# Side-chain swaps in a nanobody against a Streptomyces lipocalin-family protein

The target was a lipocalin/fatty-acid binding family protein from an unclassified Streptomyces: MAEDIPHLIGKFELTSPEHYDAYLGAVGMGLAQRSLAVSAAPVDEFTATATGYRLRVRTALRTIIQEFELGVGFGWKNEAELDAKTTFTGSGDQGLVEVDLLDGGGAITVLWTPAPQGMTKVFSFGGATFTCAYKRIG

The starting binder was a 116-residue nanobody: QVQLQESGGGLVQPGGSLRLSCAASGDISSIDLMGWYRQSPGKQRELVATIDSGGGTRHVYSVKGRFTISRENAKNAWYLQMNSLKPEDTGVYYCHAIDDSNEDSWGQGTQVTVSS

Residues are numbered sequentially along each chain, not by an antibody scheme. All structures and binding outcomes here were predicted, not measured.

The site lay mostly on target strands. On one side, target R54 and R56 met binder D32 in CDR1 and D99, N102 and D104 in CDR3. In the middle, target I65 and E67 faced binder L33, Y37, L47 and I98. On the other side, binder R58 in CDR2 rested against target Q66, F74 and W76, while binder H59 and Y61 paired backbones with target G75 and G73.

Each step was compared with the template, meaning the best design up to that point.

## Step 1: I28V + D32E

For the I28V + D32E variant, predicted binding improved, and it became the template. Binder position 28 had no steady contact before or after. The longer E32 preserved the salt bridge to target R56 and the packing against I65. Elsewhere, binder R45, L47 and N102 gained contacts with target T51, E69 and R56, respectively. Neither CDR1 swap could be credited alone.

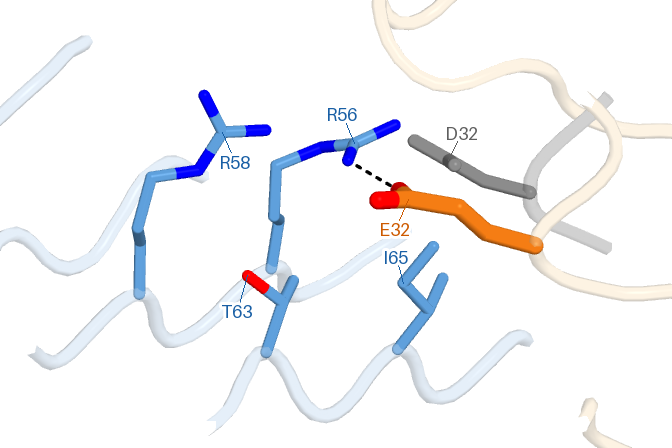
D32E is shown with target R56, R58, T63 and I65, the old side chain in gray, the new in orange and target residues in blue. Dashes in these pictures mark polar contacts in a single prediction; the text counts only contacts that most of the models share.

## Step 2: G56S + H59M

Benchmarked against the template, G56S + H59M ranked far lower for predicted binding and was dropped. In CDR2, S56 only grazed target K77, and M59 kept the backbone hydrogen bond to target G75. Binder E32, L47 and Y61 lost contacts farther away, but the swapped residues' own contacts did not explain so large a fall.

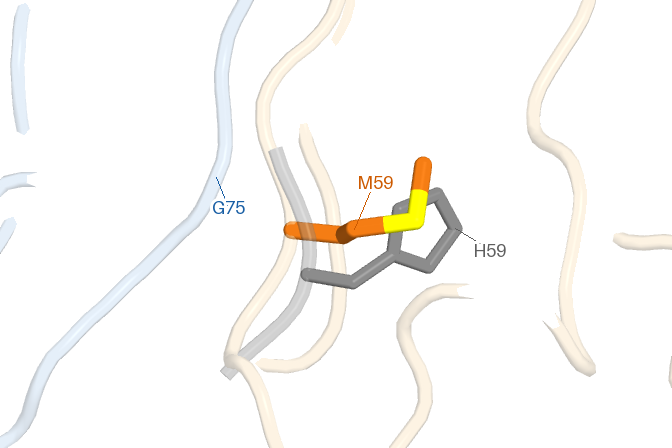
H59M is shown beside target G75.

## Step 3: D100G

Once the binder acquired D100G, the modelled complex was about as stable as before, so the template stayed. Both aspartate and glycine merely brushed target R56 and R58, suggesting that this CDR3 charge contributed little despite the nearby arginines.

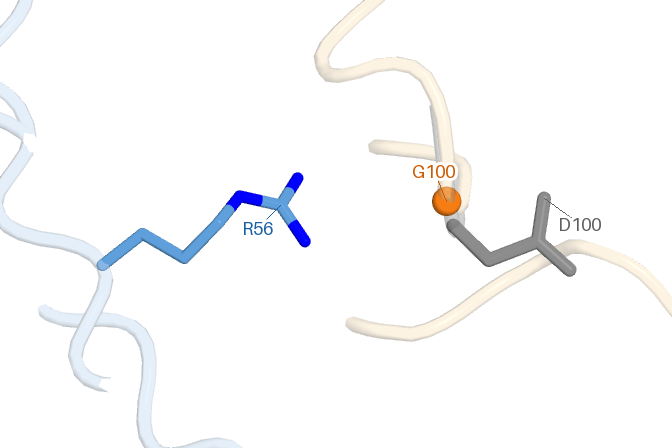
D100G is shown with target R56.

## Step 4: I98V

Relative to the template, I98V was predicted to favor complex formation, and it was carried forward. In CDR3, isoleucine had touched target R54, I65 and E67, whereas valine, one carbon smaller, touched only R54 in this model. Binder L33 gained packing against target E67, while binder L47 lost its hydrogen bond to target E69. Less bulk may have let the surfaces settle together more comfortably.

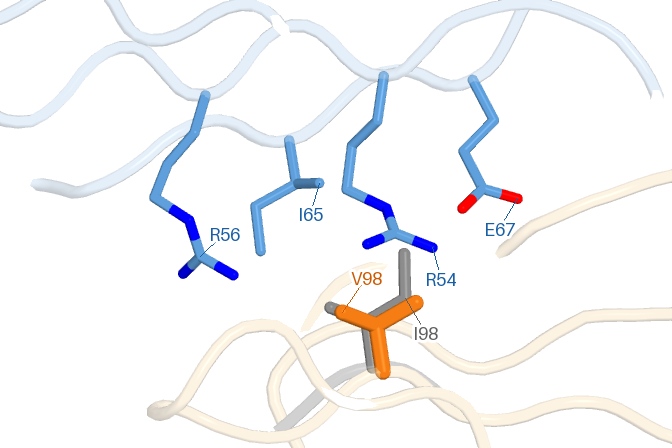
I98V is shown among target R54, R56, I65 and E67.

## Step 5: S53D

The verdict on S53D was about the same predicted binding, and the template stood. This CDR2 position made no lasting target contact in either form, so the new charge had no evident partner.

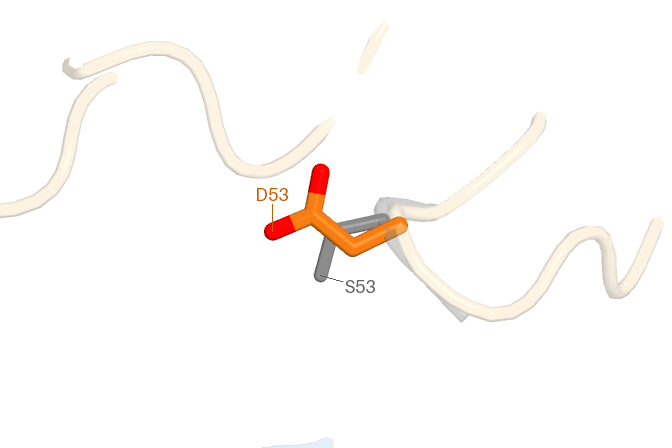
S53D is shown with no target residue near enough to draw.

## Step 6: D100E + N102T

With D100E + N102T, the binder was expected to hold the target less firmly, and the pair was discarded. Binder position 100 remained marginal. N102, also in CDR3, had hydrogen-bonded to target T47, R54 and R56, whereas threonine only skimmed that area. Binder T57, R58 and D99 lost hydrogen bonds too. Losing the asparagine's network was a plausible cause, though the pair could not establish it.

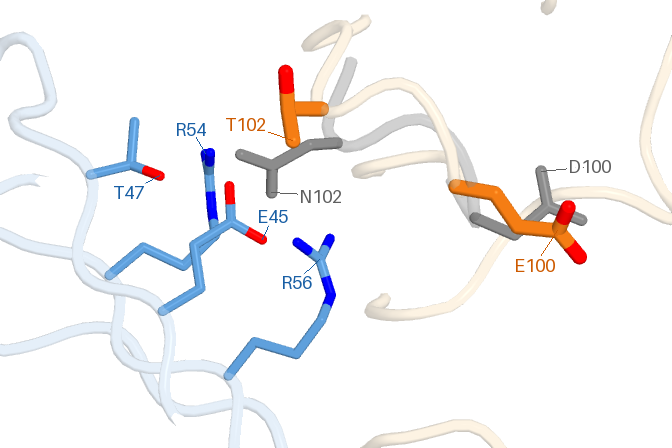
D100E + N102T is shown with target E45, T47, R54 and R56.

## Step 7: G55A

For the G55A variant, predicted binding remained about the same, and the swap was not kept. This CDR2 residue traded a faint contact with target K77 for one with E79. Binder R58 lost its hydrogen bond to target Q66 at no apparent cost.

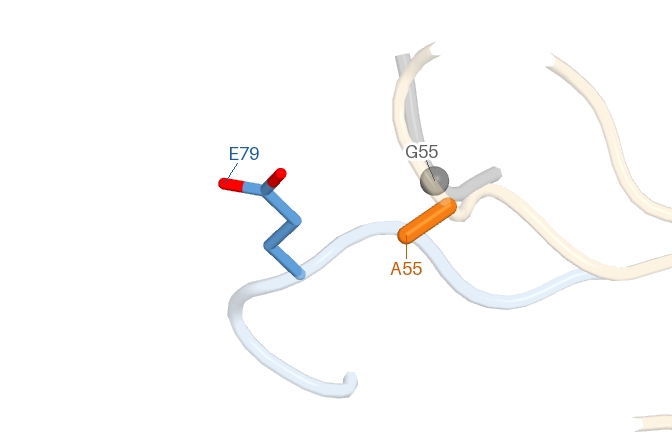
G55A is shown near target E79.

## Step 8: L33K + R58F

Set against the template, L33K + R58F ranked far lower for predicted binding and was rejected. Binder L33 had lain against target I65 and E67, and binder R58 against target Q66, F74 and W76. The variant could not be placed reliably, leaving its contacts unknown. Adding charge at a CDR1 packing position, putting a rigid ring in place of the CDR2 arginine, or both might have been responsible.

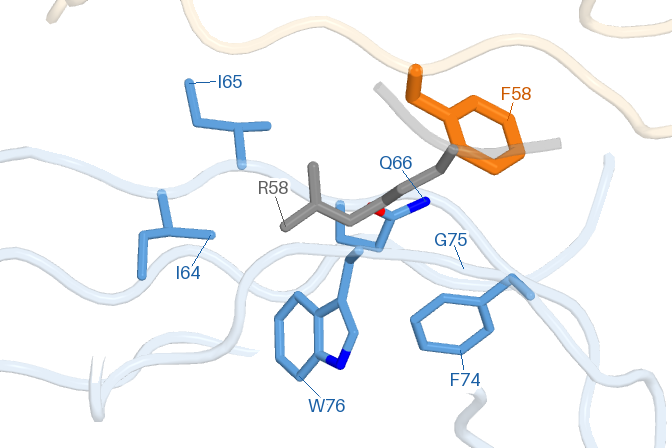
R58F is shown with target I64, I65, Q66, F74, G75 and W76.

## Step 9: N102T

When the binder acquired N102T alone, the modelled complex was less stable, so the template kept asparagine. Threonine made no steady contact to replace the hydrogen bonds to target T47, R54 and R56. An asparagine amide can both donate and accept hydrogen bonds at a reach that the shorter, branched threonine probably could not match. This swap could have accounted for the decline in step 6.

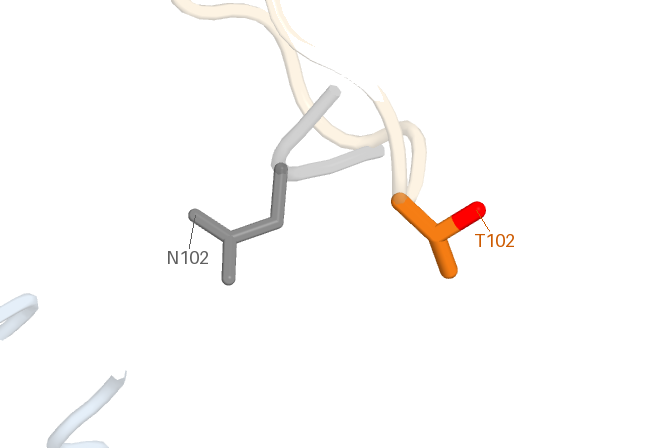
N102T is shown with the old binder laid onto the new pose and no target residue near enough to draw.

## Step 10: G56A + R58L

Relative to the template, G56A + R58L strongly disfavored the complex in the prediction and was set aside. Binder A56 lost glycine's faint contacts with target K77, N78 and E79. Binder L58 still covered target Q66, F74 and W76, but its side chain could not hydrogen-bond. Keeping the same packing partners was evidently not enough.

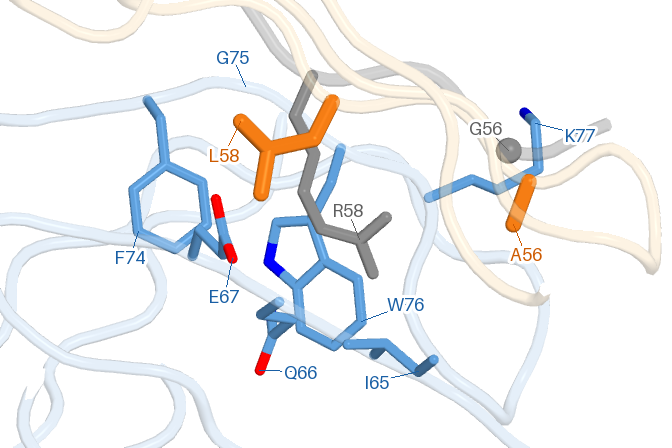
G56A + R58L is shown with target residues including Q66, F74, W76 and K77.

## Step 11: G56A

Taken alone, G56A came out about the same in predicted binding and was not adopted. The added methyl group rested against target N78 without clear benefit. This tolerance pointed to R58L, alone or in combination, as the source of the loss in step 10.

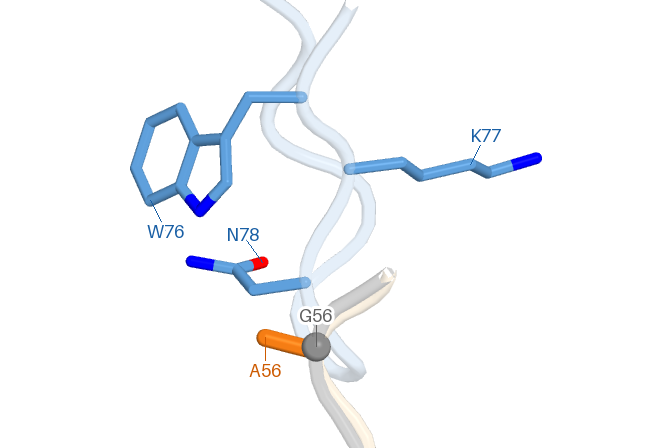
G56A is shown beside target W76, K77 and N78.

## Step 12: H59L

With H59L, the binder was predicted to hold the target about as firmly, leaving the template unchanged. The hydrogen bond to target G75 survived, as suited a bond between backbones. Binder R58 lost its bond to target Q66, and binder Y61 its packing against target G73, without an evident penalty.

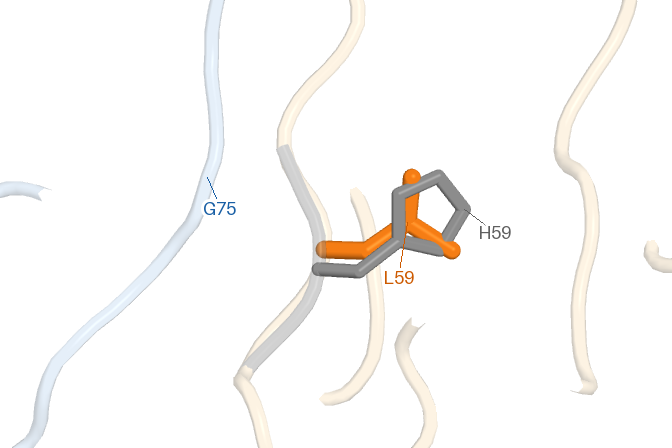
H59L is shown next to target G75.

## Step 13: D99T

For the D99T variant, computed binding was essentially unchanged, and the template kept aspartate. This CDR3 residue bonded to target R56 through its backbone, which threonine also did. Packing against target I65 passed from binder E32 to V98, and binder N102 lost its backbone bond to target R54. The charge at position 99 appeared dispensable.

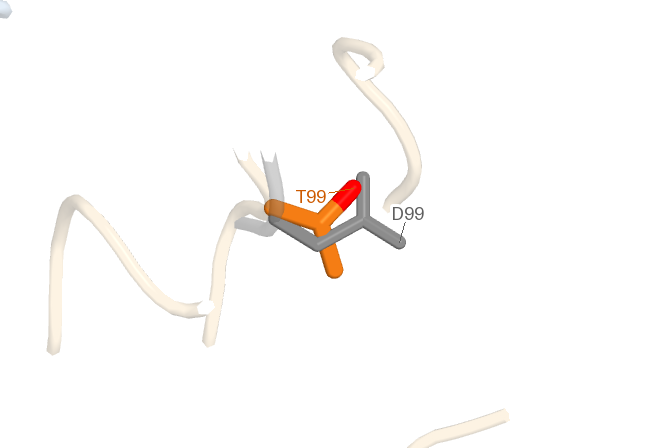
D99T is shown with no target residue within drawing range.

## Step 14: G56Q

Benchmarked against the template, G56Q ranked higher for predicted binding and replaced it. Glycine had only grazed target K77, N78 and E79, but glutamine lay against target W76 and hydrogen-bonded to the K77 backbone. Binder T57 and R58 gave up their respective contacts with target K77 and W76, while binder L47 regained its bond to target E69. Glutamine's length and polar tip probably offered a reach that alanine and serine lacked.

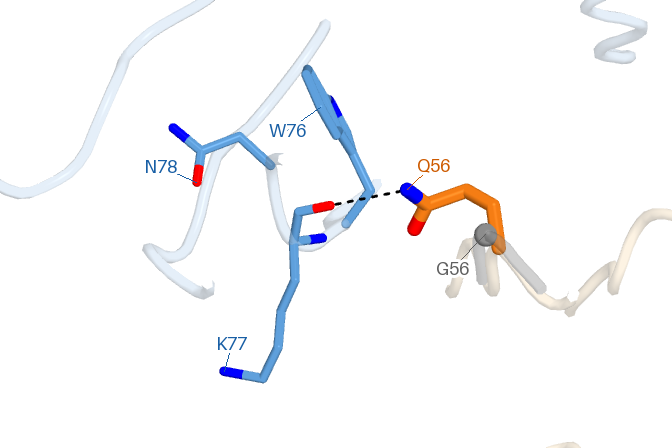
G56Q is shown with target W76, K77 and N78.

## Step 15: V98I + N102D

After the binder acquired V98I + N102D, the modelled complex was less stable, and neither swap was kept. Binder D102 formed salt bridges with target R54 and R56 and still bonded to T47, but sat near the like charge of target E45. Binder I98 again touched target E67, reversing the favorable swap of step 4. Repulsion, restored bulk or both may have outweighed the salt bridges.

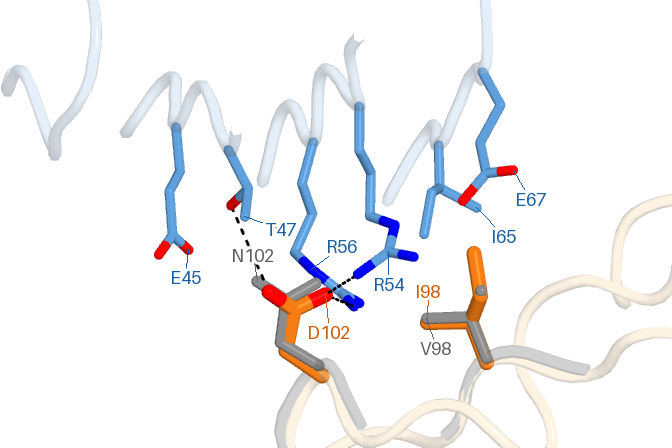
V98I + N102D is shown with target E45, T47, R54, R56, I65 and E67.

## Step 16: R58E + D99P

Compared with the template, R58E + D99P was predicted to disfavor the complex strongly and was dropped. No trustworthy arrangement emerged, so explanations remained tentative. Glutamate reversed the binder's charge beside target Q66 and F74, while proline constrained a CDR3 backbone that had bonded to target R56.

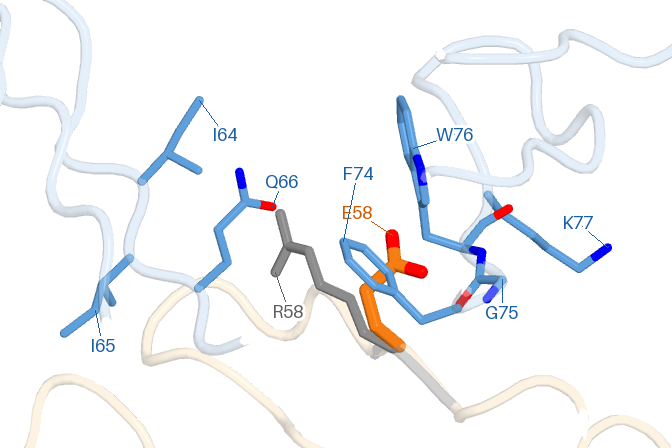
R58E is shown with the variant laid onto the earlier design's pose, near target residues including Q66, F74 and W76.

## Step 17: R58H + D99N

The upshot for R58H + D99N was weaker predicted binding, so the template stayed. Binder H58 touched target Q66, F74 and W76 without arginine's hydrogen bond, and binder N99 lost the backbone bond to target R56. Binder Q56 shifted its packing from target W76 to K77, and binder N102 lost its backbone bond to target R54. A new salt bridge from binder E32 to the target's own R58 apparently did not compensate.

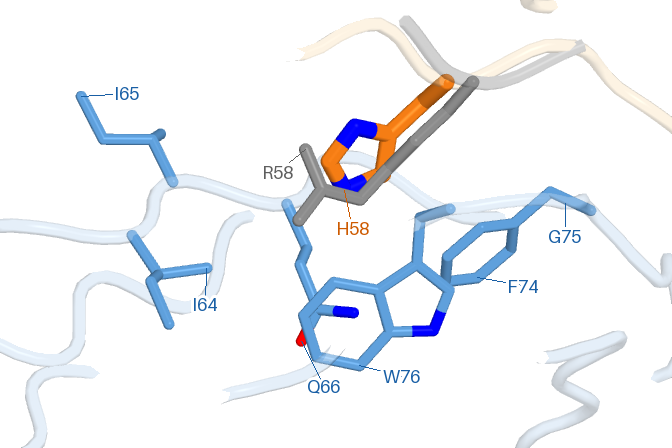
R58H is shown with target I64, I65, Q66, F74, G75 and W76.

## Step 18: R58I

With R58I, the binder was predicted to hold the target far less firmly, and the swap was rejected. Isoleucine still touched target Q66 and F74 but lost the hydrogen bond, and binder Q56 and Y61 lost packing against target W76 and G75, respectively. That hydrogen bond had vanished harmlessly in steps 7 and 12, so arginine's length, flexibility or charge probably mattered more.

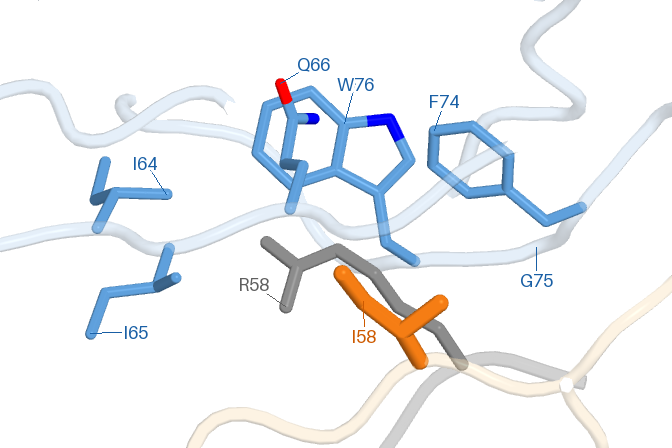
R58I is shown among target I64, I65, Q66, F74, G75 and W76.

## The resulting design: I28V + D32E + G56Q + I98V

The best design, from step 14, ranked far above the start for predicted binding and had a confidently modelled interface.

Its sequence was: QVQLQESGGGLVQPGGSLRLSCAASGDVSSIELMGWYRQSPGKQRELVATIDSGGQTRHVYSVKGRFTISRENAKNAWYLQMNSLKPEDTGVYYCHAVDDSNEDSWGQGTQVTVSS

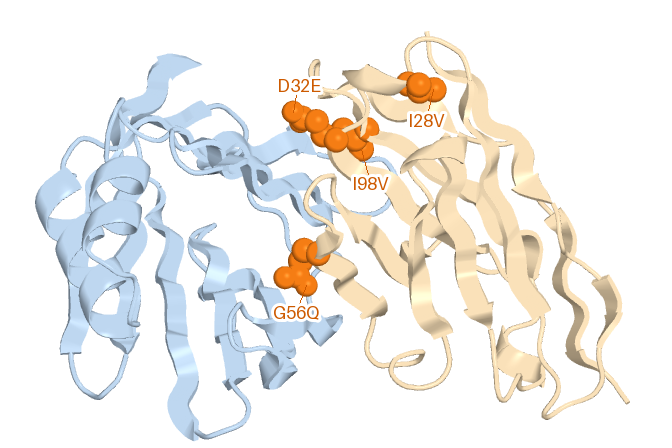
The whole complex is shown with the target in pale blue, the binder in pale orange and the I28V + D32E + G56Q + I98V side chains as orange spheres.

## What this target wants from a binder

The predictions favored arginine at binder position 58, against target Q66 and F74, and asparagine at 102, bonding to target T47, R54 and R56. Every variant that replaced either fared worse, although only R58I and N102T were tested alone. They also favored a long polar glutamine at binder position 56 and a compact valine at 98. Binder E32, an acidic partner for target R56, was supported only jointly with V28.

Around these, the modelled interface retained binder L33, Y37 and L47 at target E67, a salt bridge from binder D104 to target R54, and backbone pairing through binder H59 and Y61. Single swaps at binder positions 53, 55, 59, 99 and 100 changed little.

The predictions argued against hydrophobic replacements at binder position 58, threonine at 102 and extra bulk at 98. Lysine at 33, proline at 99, aspartate at 102 and G56S + H59M also warranted caution, though that evidence came only from paired swaps.